# Mutating a nanobody against a plant glutaredoxin domain

The target is a glutaredoxin domain-containing protein from seed plants. Its binding site spans loops and adjoining helices, where tyrosines lie among positively charged side chains.

Target sequence: MGSMFSSPQFSKEQMEAALTKAKQIVSSNPVVVFSKTYCGYCTRVKKLLSQLGATFKVIELDRESDGDEVQAALLEWTKQRTVPNVFIGGEHVGGCDSVLEKHQQGKLLPMLKDAAAIPNNPAKV

Starting nanobody: QVQLVESGGGLVQAGGSLRLSCVVSGSDISKYMLGWYRQAPGKQRELVAAIDPRDETDYVDSVKGRFTISKDNAKKTVYLQMNSLKPEDTADYFCNLQSESDGDYNVWGQGTQVTVSS

Co-folded model of the target and the binder:
């Protein structure tokens, strides 16, 4: 019967809690990848970040008890429903295509360094 | 209704080869990421290989150089060529279809068993 009538997905309290959690995670980590364990595009992004030597936090939404709430909060906040949902230096970058585009443009590595996700070249200090 | 039907599994000696096929009905496949996943008893399902709408491929490290994913959009079929098979490749293999723009949309096949004897 929910599908015959517009059902709220989550209460206001659930959405506020999920948004607060998402913002805390994003503000506390140089790079955050909201992900799902089976997502092929998520794997591609994580592999790229690893190859660049970045430190990043992964939140596997399909393994979180509030993963659906967090994903709904991310949609409200960023206008992006999909995973991977990537933040660098607290700023929303986007999904797999957005991250790969930044990389192809030569912008991803500087963004990661500016966010302190990659050690500044200590041998060049 | 989108359905995925795998075939080509079976029993094979170590060092042998198998070719898995997955036929998709109820949709074109050209706009989706297609993938093969596997699950051994007591283990989590893992990505084996994927191919996206631009024909870019991903492989788990343990199968690189031995397995090849390919697809035929006209036949709505995705393949996994498995060469130099090892006992550790023994698993149920599942075909998967995922939307690039909607990570929640995905469809699974029923699986096909691959058993590699030493």
């Amino acid at each position: 019967m929910g599908s015959m009538f517009s059902s709220p997905q989550f209460s206001k309290e659930q959405m506020e809690a999920a948004l607060t959690k998402a913002k805390q995670i994003v503000s506390s980590n140089p790079v955050v990848v909201f992900s799902k364990t089976y997502c092929g595009y998520c794997t591609r992004v994580k592999k790229l970040l690893s190859q660049l030597g970045a430190t990043f936090k992964v939140i596997e939404l399909d393994r979180e008890s509030d993963g659906d709430e967090v994903q709904a909060a991310l949609l409200e906040w960023t206008k992006q429903r999909t995973v991977p949902n990537v933040f660098i230096g607290g700023e929303h970058v986007g999904g797999c295509d957005s991250v790969l585009e930044k990389h192809q443009q030569g912008k991803l590595l500087p963004m990661l360094k500016d966010a302190a996700a990659i050690p500044n070249n200590p041998a060049k200090v | 209704q989108v359905q995925l039907v795998e075939s080509g599994g079976g029993l094979v000696q170590a060092g042998g080869s198998l070719r898995l096929s997955c036929v998709v009905s109820g949709s074109d496949i050209s706009k989706y990421m297609l993938g093969w996943y596997r699950q051994a008893p007591g283990k989590q399902r893992e990505l084996v290989a994927a191919i996206d709408p631009r024909d870019e491929t991903d492989y788990v490290d343990s199968v690189k150089g031995r397995f090849t994913i390919s697809k035929d959009n006209a036949k709505k079929t995705v393949y996994l060529q498995m060469n130099s098979l090892k006992p550790e490749d023994t698993a149920d293999y599942f075909c998967n279809l995922q939307s690039e723009s909607d990570g929640d949309y995905n469809v699974w096949g029923q699986g096909t068993q691959v058993t590699v004897s030493s």

Residues are numbered sequentially along each chain, without an antibody numbering scheme. All structures and binding outcomes here are computed predictions, not measurements. Each step mutates the running best, which at first is the starting nanobody.

## Step 1: Pro53Ile, Glu100Leu and Asp102Leu

Against the target, the variant with Pro53Ile, Glu100Leu and Asp102Leu is predicted to perform far worse than the starting design. In the binder's CDR2 loop, Pro53 only grazes target Tyr41. In CDR3, Glu100 rests against that tyrosine, near the like charge of target Asp97, and Asp102 brushes target Thr82. Removing a repulsion looks helpful, but the variant cannot be placed reliably on the target, and no single mutation can be blamed.

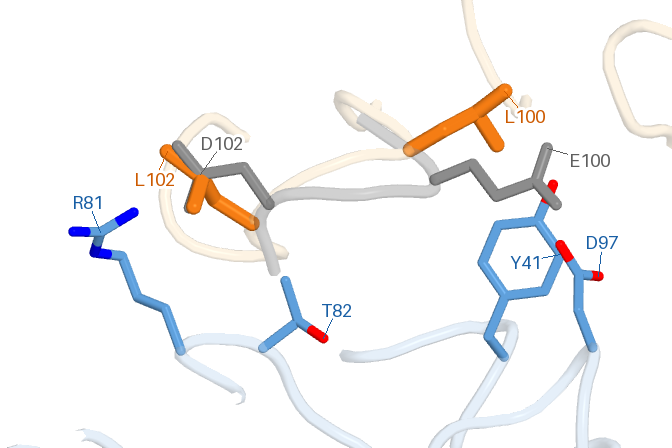
Binder mutations Glu100Leu and Asp102Leu, with old side chains in gray, new ones in orange, and target Tyr41, Arg81, Thr82 and Asp97 in blue. The close-ups each come from a single predicted structure, whose polar contacts are dashed; the description keeps to bonds found in a majority of the models.

## Step 2: Asp58Trp

Asp58Trp makes predicted binding weaker. Binder Asp58, in CDR2, lies against target Arg44 and forms a salt bridge with it. Tryptophan covers target Gly40, Tyr41 and Arg44 and hydrogen-bonds to the Gly40 backbone, but carries no charge. The salt bridge from binder Asp52 to Arg44 also disappears. Charge pairing seems to be worth more here than the added surface, even though a repulsion between binder Arg54 and target Arg44 is relieved.

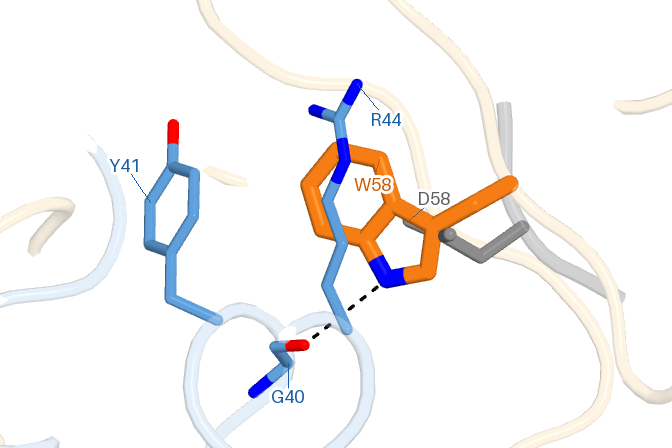
Binder Asp58Trp with target Gly40, Tyr41 and Arg44.

## Step 3: Asp52Ser

The Asp52Ser variant is expected to bind far less strongly. Binder Asp52 pairs with target Arg44, and the short, neutral serine cannot replace that salt bridge. No dependable complex emerges. Because the mutation stands alone, it points to Asp52 as an anchor, probably through its charge.

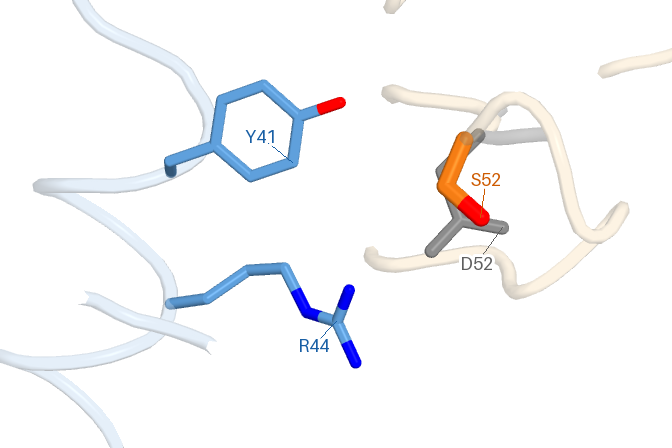
Binder Asp52Ser with target Tyr41 and Arg44.

## Step 4: Glu56Leu, Asp102Ala and Gly103Phe

Computed binding after Glu56Leu, Asp102Ala and Gly103Phe is stronger. Binder Glu56 in CDR2 hardly reaches target Arg44, whereas leucine settles against it. The long side chain of arginine offers a surface for nonpolar packing as well as a charge.

In CDR3, Ala102 only skims target Arg81 and Thr82, and Phe103 finds no lasting partner where glycine brushed target Tyr38, Thr82 and Val83. The leucine contact is a plausible source of the gain, but its effect is not isolated. All three mutations are carried forward.

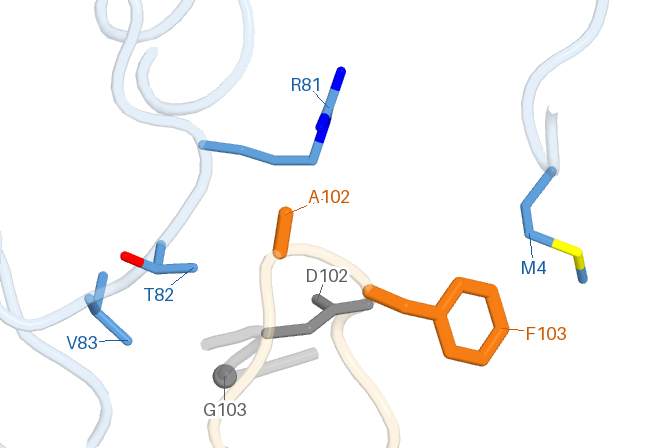
Binder Asp102Ala and Gly103Phe with target Met4, Arg81, Thr82 and Val83.

## Step 5: Met33Ser, Phe103Pro and Asn106Val

The variant with Met33Ser, Phe103Pro and Asn106Val is predicted to perform far worse than the running best. Binder Met33, in CDR1, lies over target Gly40 and Tyr41, and binder Asn106 meets target Tyr38. Serine could leave a gap, valine changes the shape offered to Tyr38, and proline could bend CDR3 even from a position with no lasting contact. With the variant's placement uncertain, these remain possibilities.

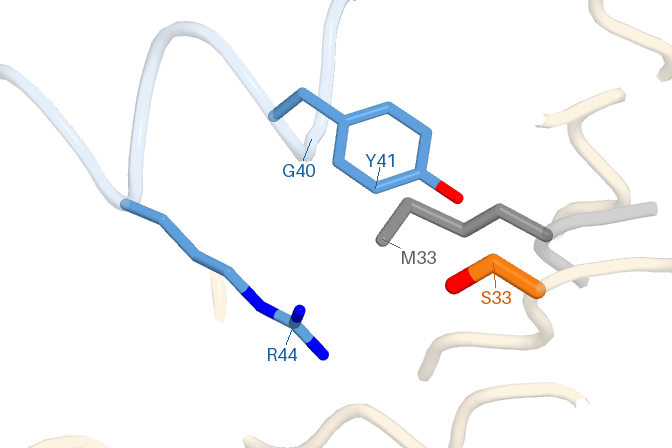
Binder Met33Ser with target Gly40, Tyr41 and Arg44.

## Step 6: Leu56Val and Glu100Tyr

Together, Leu56Val and Glu100Tyr make modelled binding stronger. Valine keeps the contact with target Arg44. Binder Glu100 touches and hydrogen-bonds to target Tyr41, but sits near the negative target Asp97; tyrosine instead lies against target Cys39 and Val83. Elsewhere, target Tyr38 gains a contact with binder Arg45 and loses one with binder Asn106.

Trading a repulsion for nonpolar packing could explain the gain, although valine may contribute too. Both mutations enter the running best.

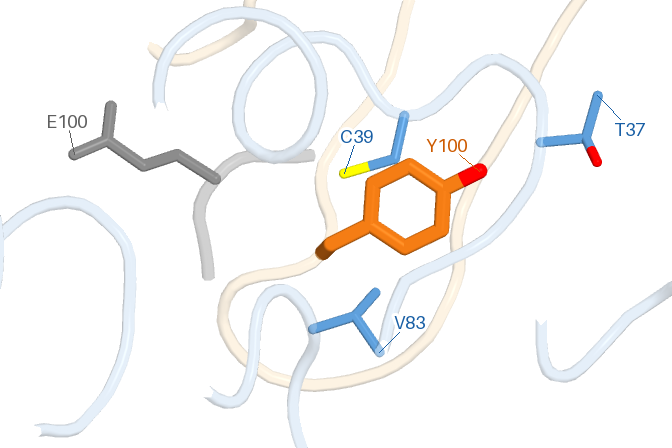
Binder Glu100Tyr with target Thr37, Cys39 and Val83, the old binder superimposed on the new pose.

## Step 7: Val56Gly

The Val56Gly variant is expected to bind far less strongly. Glycine removes the side chain that rests on target Arg44, and the binder no longer has a well-defined position. Lost packing may not be the whole cause, since the original Glu56 makes little contact either. Glycine may also make CDR2 too flexible to hold its aspartates in place.

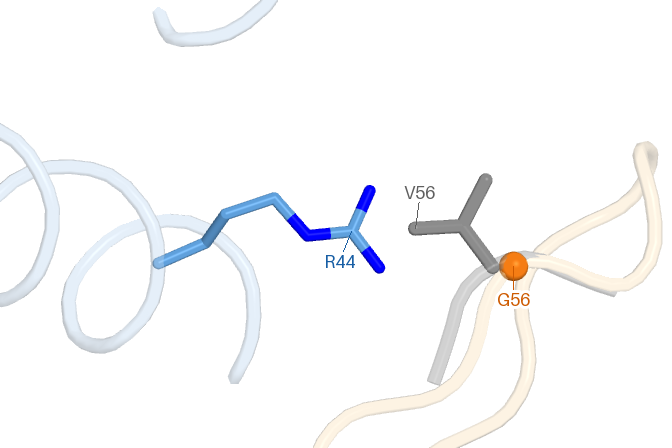
Binder Val56Gly with target Arg44.

## Step 8: Asp58Gly and Tyr59Phe

Predicted binding after Asp58Gly and Tyr59Phe is much weaker. Glycine removes an acidic partner of target Arg44. Binder Tyr59 hydrogen-bonds to target Lys47 through its backbone, which phenylalanine could in principle still do. Step 2 makes the loss of Asp58 the likelier cause, but there is no trustworthy complex to inspect, and the two effects are not separated.

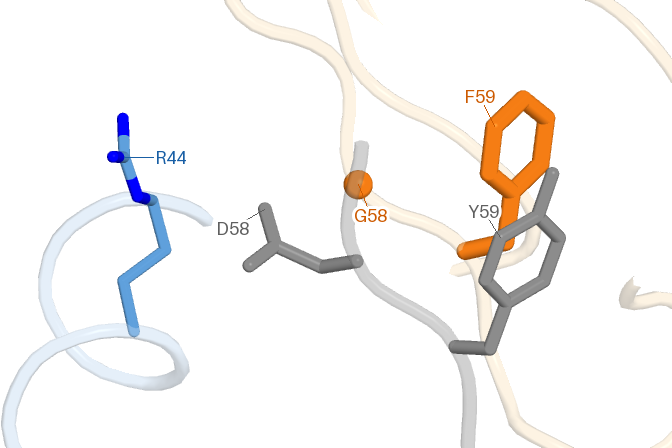
Binder Asp58Gly and Tyr59Phe with target Arg44.

## Step 9: Met33Trp and Tyr100Glu

Against the target, the variant with Met33Trp and Tyr100Glu is computed to perform far worse than the running best. Tryptophan may be too bulky for the place where the flexible methionine meets target Gly40 and Tyr41. Glutamate removes the ring that contacts target Cys39 and Val83. Either could hurt, and the binding geometry is left unresolved.

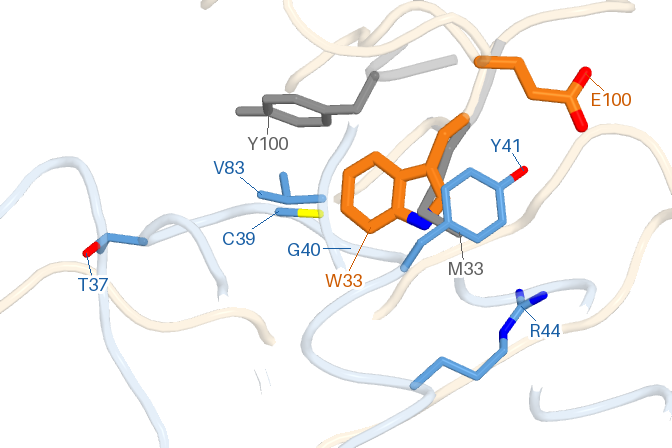
Binder Met33Trp and Tyr100Glu, overlaid on the earlier pose, with target Cys39, Gly40, Tyr41 and Val83.

## Step 10: Asp104Leu

Asp104Leu makes predicted binding much weaker. Binder Asp104, in CDR3, lies against target Lys36 and forms a salt bridge with it, while leucine holds no stable contact. The change also spreads: binder Gln98 loses touch with target Cys39, and binder Tyr100 moves from target Cys39 and Val83 to Tyr41. The aspartate thus appears to position the loop as well as pair a charge.

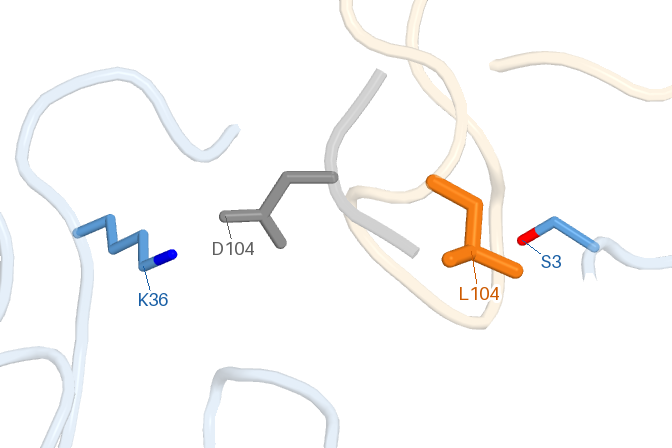
Binder Asp104Leu with target Ser3 and Lys36.

## Step 11: Met33Phe, Gln98Glu and Tyr100Glu

The variant with Met33Phe, Gln98Glu and Tyr100Glu is expected to bind far less strongly. Binder Gln98 hydrogen-bonds to the backbone of target Tyr38 and Gly40. Glutamate has a similar shape but lacks the amide's ability to donate hydrogen bonds. The variant also loses the ring at position 100 and puts a rigid one in place of Met33. It yields no reliable complex, so each mutation's share is unknown.

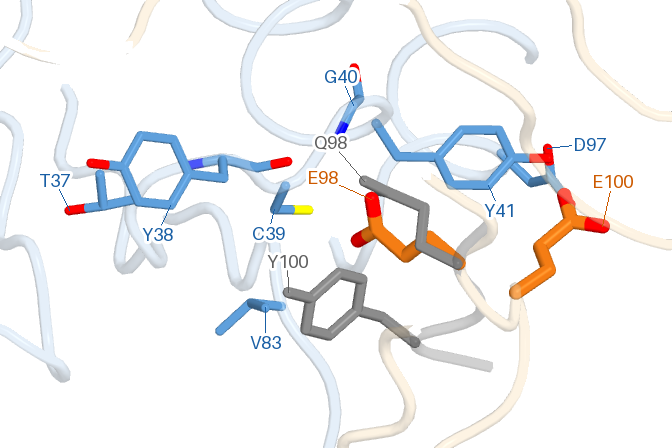
Binder Gln98Glu and Tyr100Glu, overlaid on the earlier pose, with target Tyr38, Cys39, Gly40, Val83 and Asp97.

## Step 12: Tyr59Asp and Ser101Asn

Modelled binding after Tyr59Asp and Ser101Asn is much weaker. Binder Asp59 keeps the backbone hydrogen bond to target Lys47 and adds a salt bridge, while Asn101 loses serine's faint contact with target Thr82. Binder Phe103 now reaches target Arg81.

As in step 10, however, binder Tyr100 shifts from target Cys39 and Val83 to Tyr41, and binder Gln98 leaves Cys39. The new contacts apparently do not repay this rearrangement of CDR3.

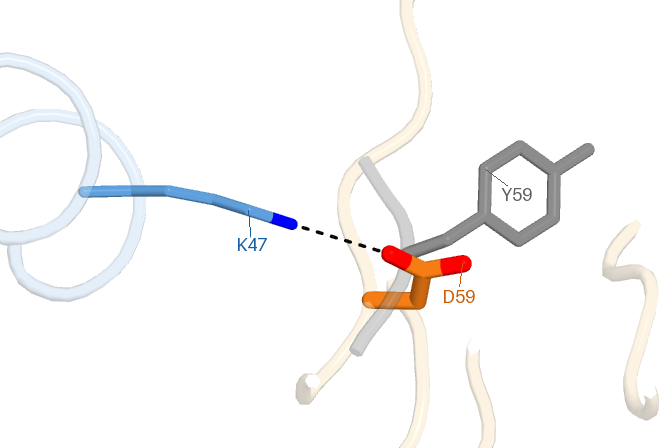
Binder Tyr59Asp with target Lys47.

## Step 13: Tyr100Arg

The Tyr100Arg variant is predicted to perform worse than the running best. Arginine leaves target Cys39 and Val83 to lie along Tyr41 and form a salt bridge with Asp97. Binder Gln44 gains a hydrogen bond to target Arg63, but binder Arg45, Asp52 and Gln98 lose their respective packing against target Tyr38, Tyr41 and Cys39. Covering the nonpolar patch seems to matter more at this position than complementing the nearby charge.

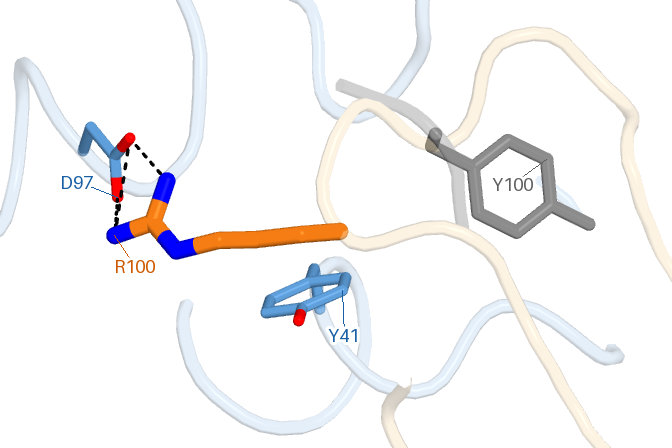
Binder Tyr100Arg with target Tyr41 and Asp97, the old binder superimposed on the new pose.

## Step 14: Val56Pro, Tyr100Leu and Ser101Asn

Val56Pro, Tyr100Leu and Ser101Asn make computed binding far weaker. Proline may distort CDR2 beside target Arg44, leucine lacks the flat ring that covers target Cys39 and Val83, and asparagine replaces a serine that just reaches target Thr82. The modelled arrangement is too uncertain for contacts to show which matters.

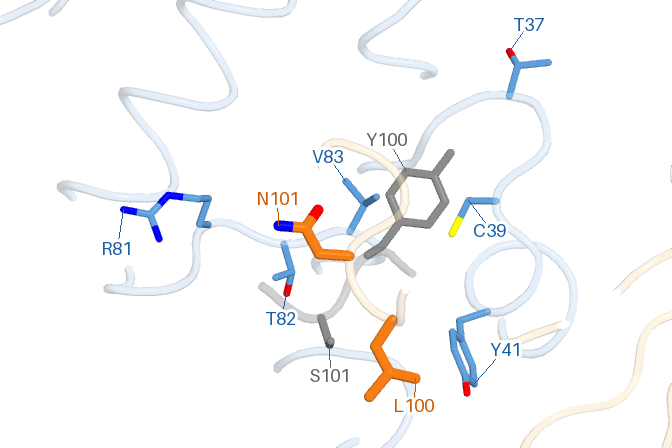
Binder Tyr100Leu and Ser101Asn, overlaid on the earlier pose, with target Cys39, Tyr41, Thr82 and Val83.

## Step 15: Tyr100Phe

The Tyr100Phe variant is expected to bind more strongly. Phenylalanine keeps the contacts with target Cys39 and Val83, adds Tyr38 and Tyr41, and hydrogen-bonds through its backbone to target Thr82. Binder Asp104 also gains contact with Thr82 and hydrogen bonds to target Gln71 and the Val83 backbone. Binder Arg45 leaves target Tyr38, and binder Asp58 loses its packing against target Arg44 while keeping the salt bridge.

Only a hydroxyl group is removed, which probably lets the ring sit more snugly and draws the loop closer. This variant becomes the running best.

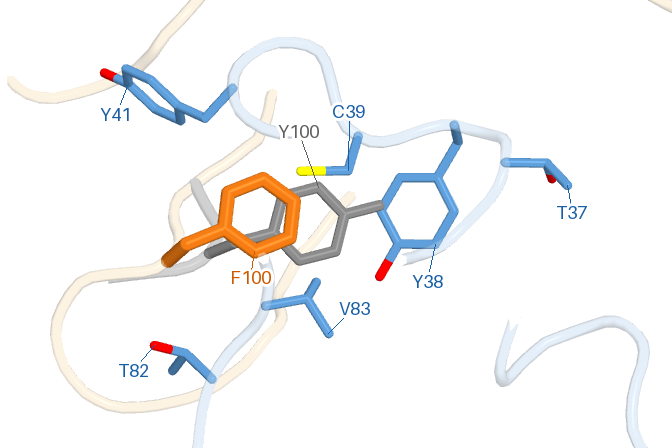
Binder Tyr100Phe with target Tyr38, Cys39, Tyr41, Thr82 and Val83.

## Step 16: Asp52Glu and Tyr59Glu

Predicted binding after Asp52Glu and Tyr59Glu is much weaker. Binder Asp52 touches target Tyr41 and pairs with Arg44, while the binder's Tyr59 backbone bonds to target Lys47. Glutamates suit these basic partners in charge, yet no convincing complex results. The extra length at position 52 may spoil the fit, or the ring at position 59 may support CDR2, which would also agree with step 12.

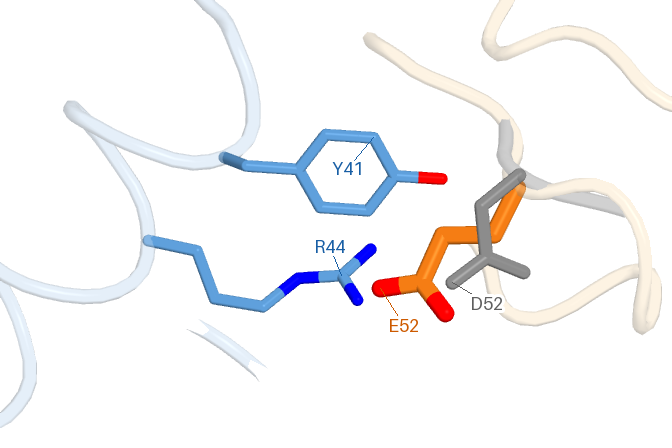
Binder Asp52Glu, overlaid on the earlier pose, with target Tyr41 and Arg44.

## Step 17: Gln98Arg, Ser101Val and Phe103Tyr

The variant with Gln98Arg, Ser101Val and Phe103Tyr is computed to perform far worse than the running best. Binder Ser101 and Phe103 make only glancing contacts around target Thr82, whereas binder Gln98 bonds to the backbone of target Tyr38 and Gly40. A long, charged arginine might disrupt those bonds, but the variant's position is uncertain and the other mutations cannot be excluded.

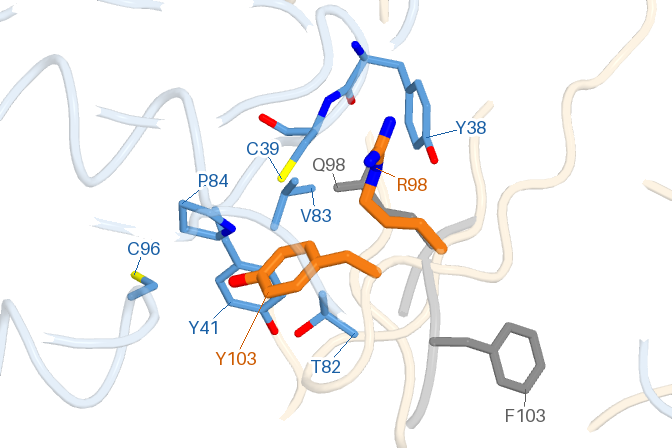
Binder Gln98Arg and Phe103Tyr, overlaid on the earlier pose, with target Tyr38, Cys39, Tyr41, Thr82 and Val83.

## Step 18: Ser101Glu

Ser101Glu leaves predicted binding about the same. Serine and glutamate both make only marginal contact with target Thr82, so the added charge probably has little to act on. The running best keeps its serine.

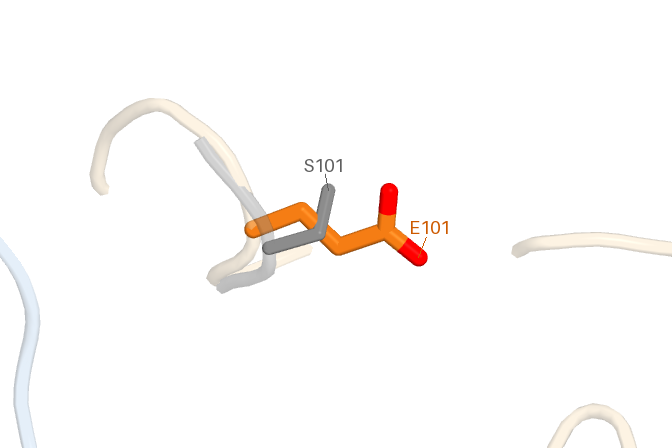
Binder Ser101Glu, with no target residue close enough to be drawn.

## The design with Glu56Val, Glu100Phe, Asp102Ala and Gly103Phe

The best design overall comes from step 15 and differs from the start by Glu56Val, Glu100Phe, Asp102Ala and Gly103Phe. It is predicted to bind far better than the starting nanobody, and its interface is modelled with confidence.

Final nanobody: QVQLVESGGGLVQAGGSLRLSCVVSGSDISKYMLGWYRQAPGKQRELVAAIDPRDVTDYVDSVKGRFTISKDNAKKTVYLQMNSLKPEDTADYFCNLQSFSAFDYNVWGQGTQVTVSS

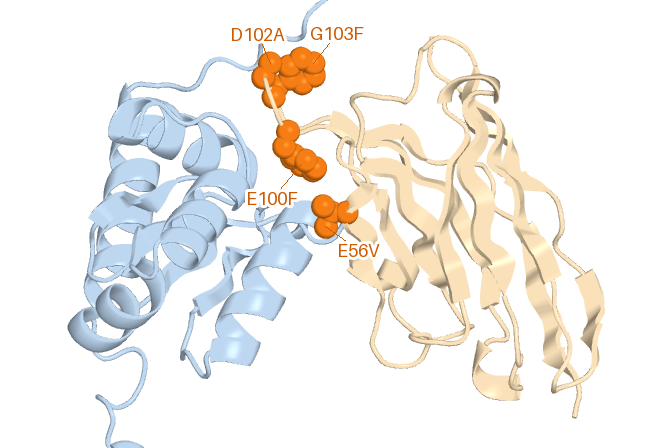
The whole final complex, with the target in pale blue, the binder in pale orange and side chains that differ from the start as orange spheres.

## What this target wants from a binder

The predictions favor an aromatic ring at binder position 100, with phenylalanine ahead of tyrosine, against target Tyr38, Cys39, Tyr41 and Val83. Around it, binder Gln98 bonds to the target backbone, Met33 covers target Gly40 and Tyr41, and binder Tyr37, Asn106 and Trp108 surround target Tyr38. Met33, Gln98 and Asn106 seem worth keeping, although they are only ever mutated alongside other residues.

The favored designs also meet the target's positive charges with aspartates: binder Asp52 and Asp58 for target Arg44, and binder Asp104 for target Lys36. Valine or leucine at binder position 56 adds packing against Arg44. Binder positions 101 to 103 contribute little direct contact.

The predictions argue against removing those aspartates, placing glycine at position 56 or putting a charge at position 100, and, less certainly, against an acid at position 59. A new salt bridge or a larger side chain is unlikely to help if it costs the charge pairs at target Arg44 or pulls the binder's ring away from target Cys39 and Val83.